# Editing a nanobody against PurS

The target is phosphoribosylformylglycinamidine synthase subunit PurS.

Target sequence: MEITVNIFFKEGVLDPQGKAIQKALHSLNFHKVSEVKIAKQIKIKLDEKDKEKAKKEVIQMCEELLVNSVIEDYELVL

Starting nanobody, numbered sequentially rather than by an antibody scheme: QVQLVESGGGLVQPGGSLRLSCAASGFTLSSDYIFVMGWFRQAPGQGLEAVAAINLVLGTTYYADSVKGRFTISRDNSKNTLYLQMNSLRAEDTAVYYCAAQSVVSPLTPSRVKYWGQGTLVTVSS

This is the structural model for those sequences.
């Protein structure tokens, strides 16, 4: 099965790429842009048929490797 | 339609105990899109404080330092209900308690809450 992980910065954490894009948009006269945020999406194909096991395994992957819990939060899409 | 309905609040003496319940409808506690649930409280004139939370998939729990060792969060998936057991209650625990659910896997955070309960009042007084 495929599980999607959306990973994004915690509130209050600086997003350097988002800030750089915001500056670029202002230079192109999109002056109403107040904030740009970038997230990443990781799509994981598992050889697992049990949805509950798959959720648990992917959350463990996030906690152990995929997500830096100091600066990021995440959510799953099944 | 999703609802969270709290119950079990009331007046209790210092040192007493209460158990709060949060009955969920519109999703199950084994949901594919709600991964953290817990309790906030708000004392008169103060902001929201995250009191206790549970990761619905891993079963791991979090407690605020002010309640650690006195409060226990738990759930019963067959009843679709979240619980907060509050022991050794103090006057400082007087607040409206809110059940909350979020899809984001993070510490329980007001801005990330997807569903709120209406709240139940707990008063700890002689």
């Amino acid at each position: 099965m495929e599980i999607t992980v959306n990973i994004f910065f915690k509130e209050g954490v600086l997003d350097p790429q988002g800030k750089a894009i915001q500056k670029a948009l202002h230079s192109l006269n999109f002056h109403k842009v107040s904030e740009v945020k970038i997230a990443k999406q990781i799509k994981i194909k598992l050889d697992e048929k049990d949805k509950e096991k798959a959720k648990k395994e992917v959350i463990q992957m996030c906690e152990e490797l995929l997500v830096n819990s100091v600066i990021e939060d995440y959510e799953l899409v099944l | 339609q999703v609802q969270l309905v709290e119950s079990g609040g009331g007046l209790v003496q210092p040192g007493g105990s209460l158990r709060l319940s949060c009955a969920a409808s519109g999703f199950t506690l084994s949901s594919d899109y709600i991964f953290v649930m817990g309790w906030f409280r708000q004392a008169p004139g103060q902001g929201l404080e995250a009191v206790a939370a549970i990761n619905l998939v891993l079963g791991t729990t979090y407690y605020a330092d002010s309640v650690k060792g006195r409060f226990t969060i738990s759930r019963d998936n067959s009843k679709n209900t979240l619980y907060l057991q509050m022991n050794s209650l103090r006057a400082e625990d007087t607040a409206v308690y809110y059940c909350a659910a979020q899809s984001v896997v993070s510490p329980l955070t007001p801005s990330r809450v997807k569903y709120w309960g209406q709240g139940t009042l707990v008063t700890v007084s002689s």

Every structure and effect on binding described here comes from computational prediction, with nothing measured.

(1) With D32N and S106E, predicted affinity decreases sharply. In the parent, the binder's D32 in CDR1 forms salt bridges with target K51 and K55, while S106 in CDR3 rests against target D73. The variant cannot be placed reliably. Removing an acid from the lysines and adding one beside an aspartate could both hurt.

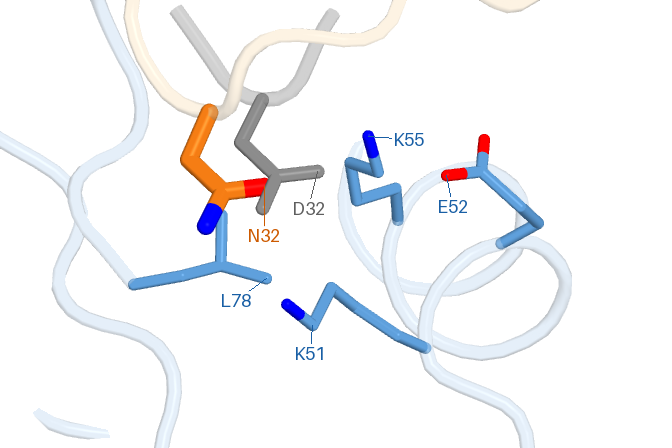
D32N near target K51, E52, K55 and L78, with the old side chain gray, the new one orange and target residues blue. In every panel, a dashed line is a polar contact in that particular model; some don't hold up in repeat predictions, and the text doesn't count them.

(2) The combination S30R, V57W and V104N underperforms badly in silico, leaving no dependable pose. The parent's V57 in CDR2 sits against target helix residues K55, K56 and I59, and V104 against target strand residues F8 and D73. Tryptophan may be too large for the first site and asparagine too polar for the second, while R30 would add positive charge near target K55.

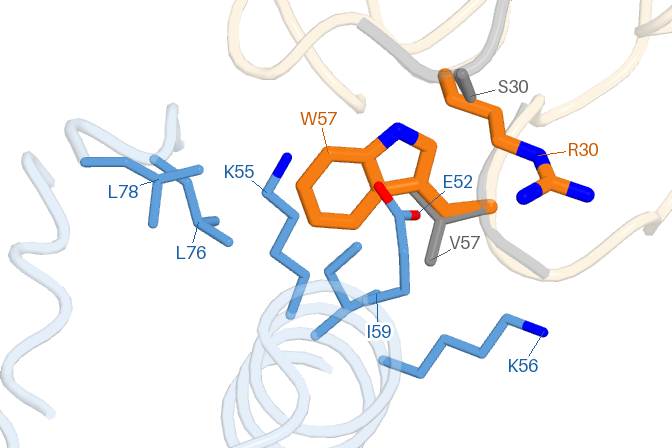
V57W and S30R with target E52, K55, K56 and I59.

(3) S30D and R112Y improve the modelled interface, and this variant becomes the parent. In CDR3, Y112 keeps arginine's contact with target F8 and trades the salt bridge to target D73 for packing and a hydrogen bond. A ring bearing a hydroxyl plausibly suits that aromatic and acidic pair. D30 retains the backbone hydrogen bond to target K55 but lies near the like-charged E52. Tyrosine looks the likelier contributor, though the edits are not separated.

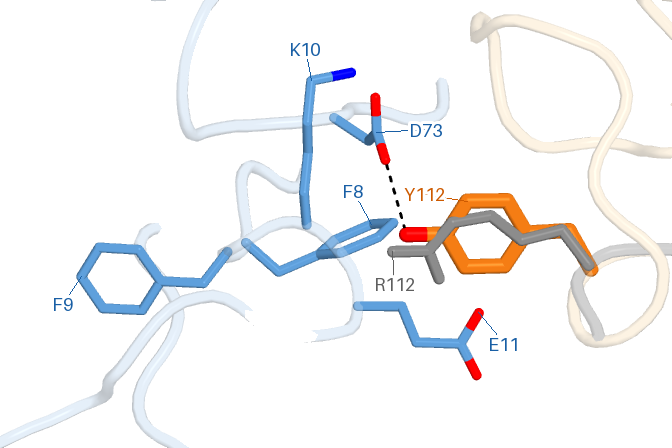
R112Y with target F8, K10, E11 and D73.

(4) After S31G and Y33V, predicted affinity is essentially unchanged, so the parent stays. Binder residue 31 hydrogen bonds to target K55 through its backbone, which glycine preserves, and neither side chain at 33 makes a lasting contact. Elsewhere, D32 draws away from target E52 and stops packing against K51, and S106 loses its contact with target D73, at no evident net cost.

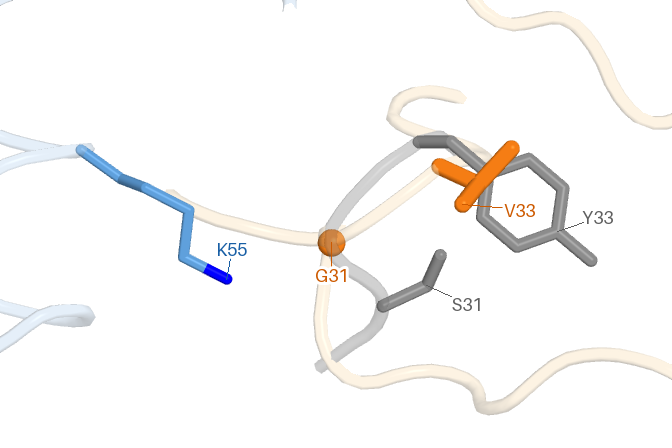
S31G and Y33V with target K55.

(5) D30V, D32W and N55M make the modelled interface deteriorate severely, and the binder's position becomes uncertain. The parent's N55 only grazes target I59, and D30 bonds through its backbone. Suspicion therefore falls on W32, which is bulky and cannot form salt bridges with target K51 and K55.

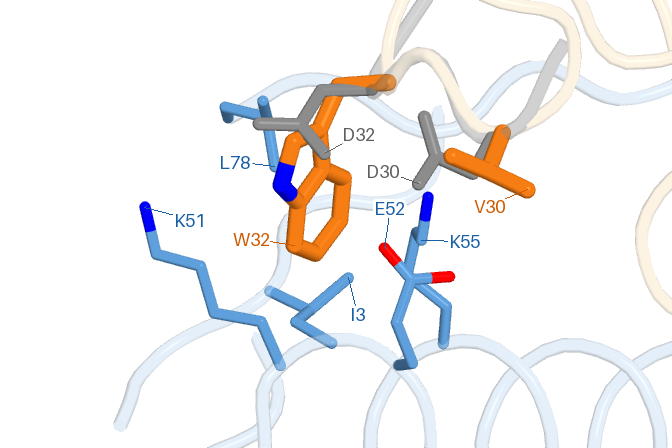
D32W and D30V with target K51, E52, K55 and L78.

(6) The variant carrying F35Y and L58V outperforms the parent in silico, and both edits are kept. In CDR1, F35 contacts only target L76, whereas Y35 also reaches K55 and I59, spanning strand and helix. In CDR2, V58 lies against target K56 and I59, where the parent's leucine engages just I59. D30 also moves clear of target E52. A closer fit along the helix may explain the gain, with either edit contributing.

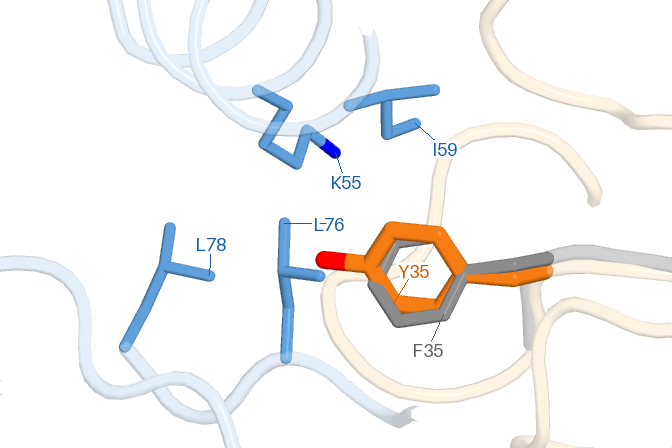
F35Y with target K55, I59, L76 and L78.

(7) Introducing S106R and T109Y brings a large decrease in predicted affinity. R106 keeps serine's packing against target D73 and adds a salt bridge to it, but approaches the positive K10. Y109 packs against and hydrogen bonds to target E11, which threonine hardly reaches. Apart from possible repulsion by K10, the new contacts look favorable and do not explain the loss.

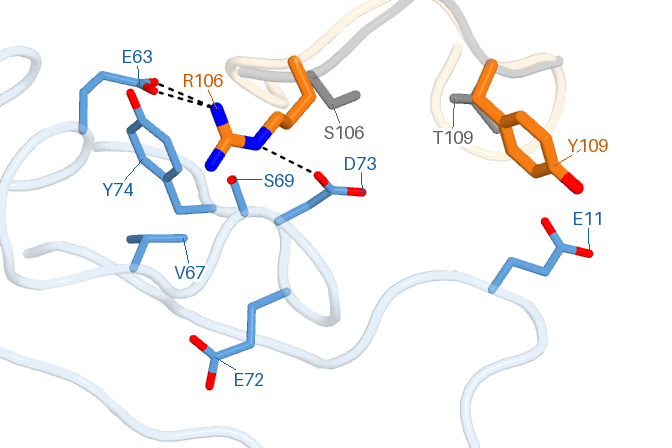
S106R and T109Y with target E11, E63, D73 and Y74.

(8) Pairing V58L with S106R underperforms by a wide margin in silico. R106 again bridges to target D73 close to K10. L58 only skims target K56 and I59, where valine sits snugly, although D32 gains contact with target L78. Looser helix packing, the arginine's surroundings or both could be responsible.

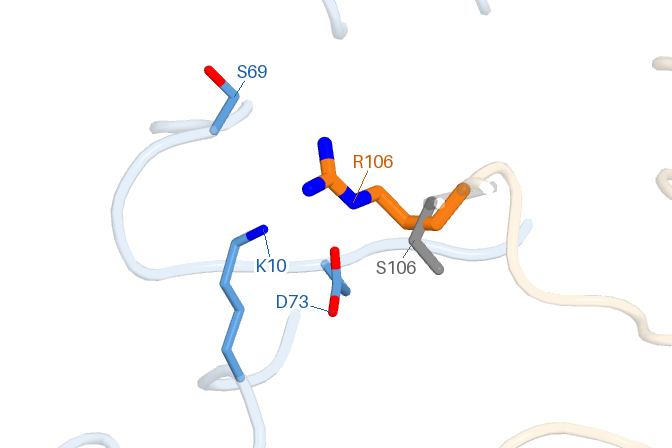
S106R with target K10, S69 and D73.

(9) When V58L, S106R and T109Y are combined, the modelled interface deteriorates greatly. L58 holds target I59 but loses K56, and Y109 leans on target E11. R106 leaves target D73 for a salt bridge with E63, still near K10. Whatever that bridge offers, it does not rescue this combination.

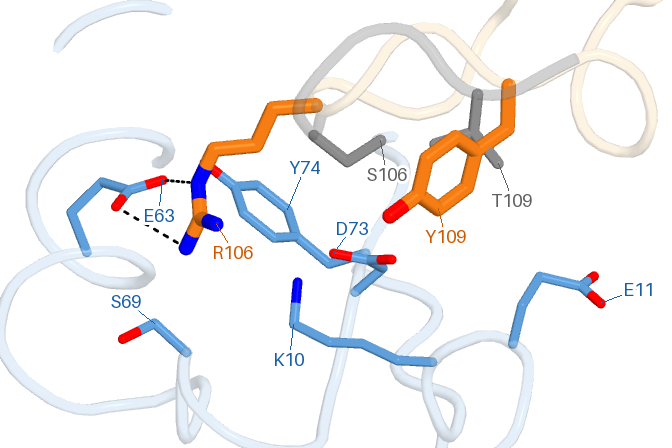
S106R and T109Y with target K10, E11, E63 and D73.

(10) With only V58L and T109Y, predicted affinity still decreases steeply. L58 again loses target K56, and Y109 merely brushes target K10 and D73. Arginine at 106 is thus not needed for a large loss, and each of the previous three variants contains at least one of these two suspect edits.

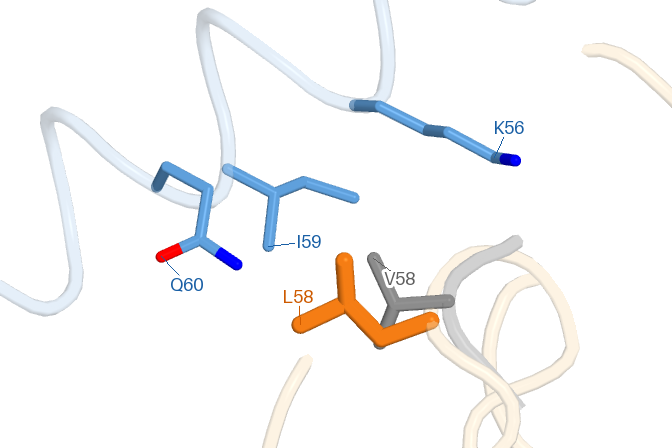
V58L with target K56, I59 and Q60.

(11) V104G with Y112S falls far below the parent in silico and gives no trustworthy pose. The parent's V104 and Y112 both cover target F8 and D73, and the tyrosine also hydrogen bonds to D73. Glycine and serine are probably too small to keep that patch buried.

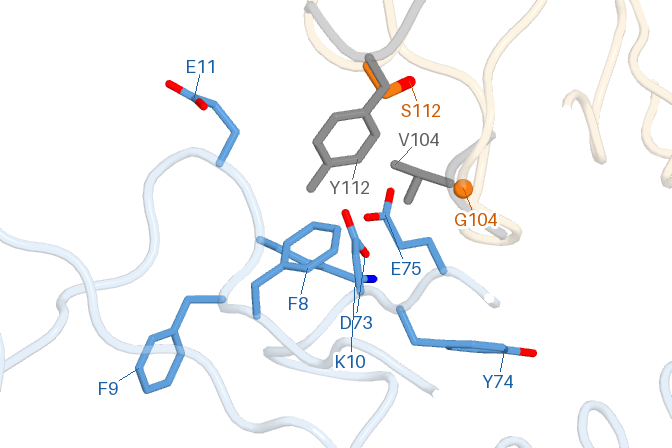
V104G and Y112S with target F8, D73, Y74 and E75.

(12) Three adjacent edits, V104L, V105Y and S106H, cause a major deterioration of the modelled interface. In the parent, this CDR3 stretch runs along a target strand, with V105 packing against target Y74 and sharing a main-chain hydrogen bond with it. Larger side chains may prevent that close approach, but the variant's placement is too uncertain to tell.

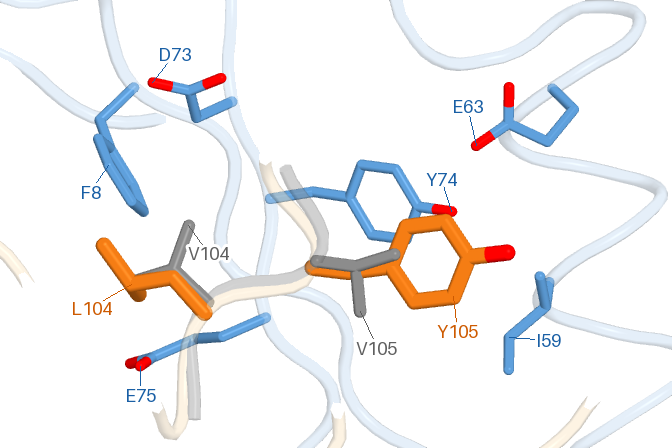
V105Y and V104L with target F8, I59, E63, D73 and Y74.

(13) Under D32G and V58S, predicted affinity decreases drastically, and no clear pose emerges. Glycine removes the carboxylate that pairs with target K51 and K55, while serine offers less nonpolar surface to target K56 and I59. This matches the earlier losses on replacing D32, though other edits accompany it each time.

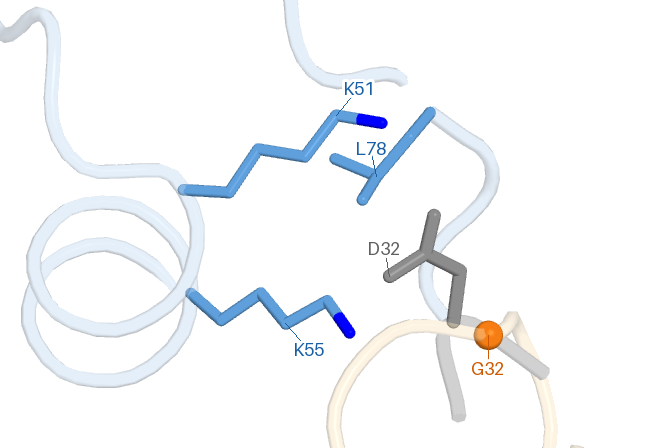
D32G with target K51, K55 and L78.

(14) N55V plus V104H underperforms heavily in silico, again without a reliable placement. The parent's N55 is marginal to target I59, whereas V104 sits directly against target F8 and D73. A larger, more polar histidine may fit poorly there, though an effect of V55 on the shape of CDR2 cannot be excluded.

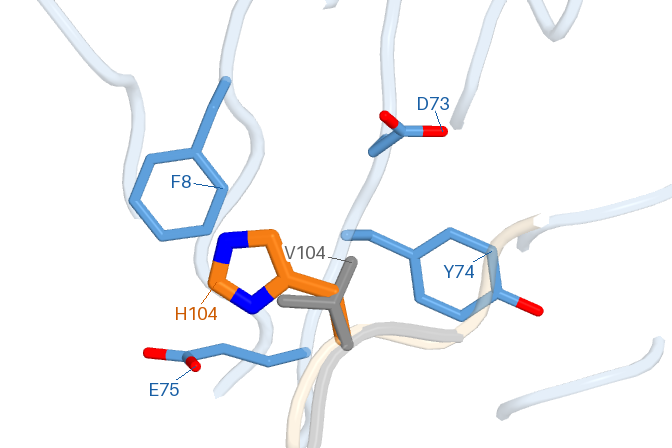
V104H with target F8, D73, Y74 and E75.

(15) With S106G and S111T, the modelled interface deteriorates, though less severely. G106 retains little of serine's contact with target D73, and T111 loses the hydrogen bond to target E11. Threonine still has a hydroxyl, so its extra methyl group may disturb the bonding geometry.

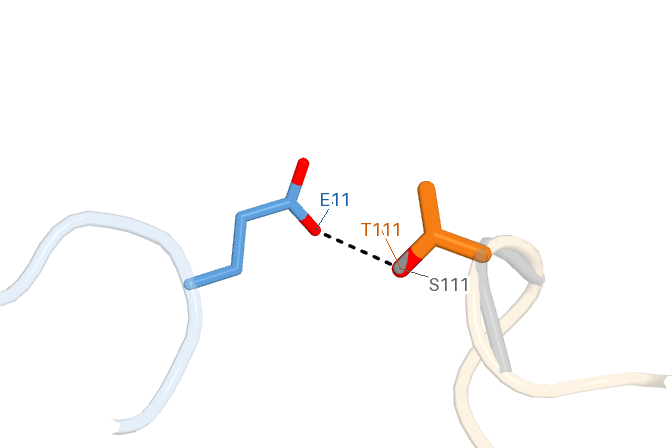
S111T with target E11.

(16) Y35V and Y112H together decrease predicted affinity a great deal. V35 scarcely reaches target I59 and gives up K55 and L76. H112 loses target F8 and the hydrogen bond to D73. In addition, D32 loses its salt bridge to target K55 and V58 its packing against target I59, suggesting that one or both tyrosines help seat the binder as a whole.

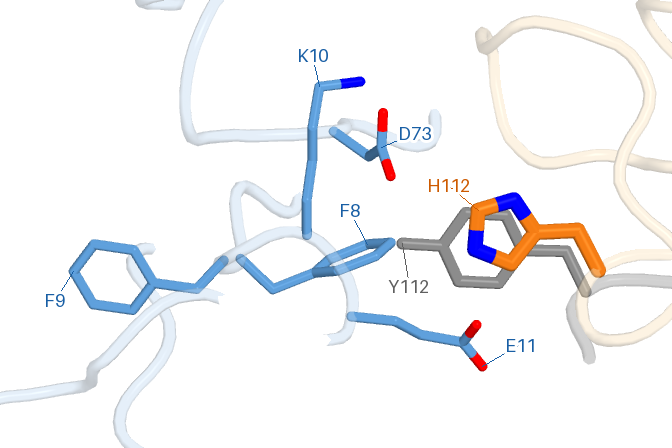
Y112H with target F8, K10, E11 and D73.

(17) The variant with L29F, V36T and S106R outperforms the parent in silico and replaces it. R106 exchanges serine's contact with target D73 for a salt bridge to E63, while lying near K10. Binder residues 29 and 36 make no persistent target contact before or after, so any effect is presumably indirect, perhaps through CDR1 shape. Meanwhile D32 gains contact with target L78, D30 nears target E52, and V104 leaves target D73. Variant 9 also has the E63 bridge, so the arginine's value probably depends on its companions, and no single edit can take the credit.

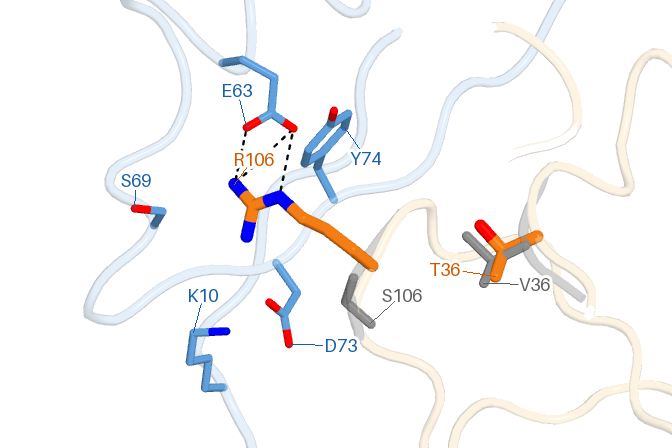
S106R and V36T with target K10, E63, S69 and D73.

Variant 17 is the best overall and far outperforms the starting nanobody in silico, with a confidently modelled interface. It carries L29F, S30D, F35Y, V36T, L58V, S106R and R112Y.

Final sequence: QVQLVESGGGLVQPGGSLRLSCAASGFTFDSDYIYTMGWFRQAPGQGLEAVAAINLVVGTTYYADSVKGRFTISRDNSKNTLYLQMNSLRAEDTAVYYCAAQSVVRPLTPSYVKYWGQGTLVTVSS

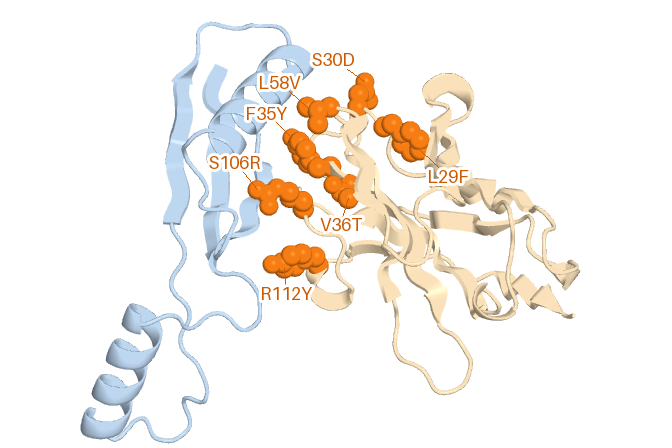
The final complex, with the target pale blue, the binder pale orange and side chains that differ from the start shown as orange spheres.

The predictions favor a binder that grips both the target helix and the neighboring strands, although grouped edits make each preference an inference. On the helix side, they favor an acid at binder position 32 for target K51 and K55, supported by backbone hydrogen bonds from 30 and 31. Tyrosine at 35 spans target K55, I59 and L76, and compact valines at 57 and 58 cover target K56 and I59.

On the strand side, they favor valines at binder positions 104 and 105, against target F8 and Y74 respectively, and tyrosine at 112 for target F8 and D73. Serines at 103 and 111 supply hydrogen bonds to target E75 and E11. Arginine at 106 can reach target E63, but accompanies a predicted gain only alongside F29 and T36.

The modelled losses argue against removing the charge at binder position 32, shrinking the tyrosines at 35 and 112, or replacing the interface valines with bulkier, smaller or more polar residues. Tyrosine at 109 appears only in variants that underperform in silico, even when it adds contacts.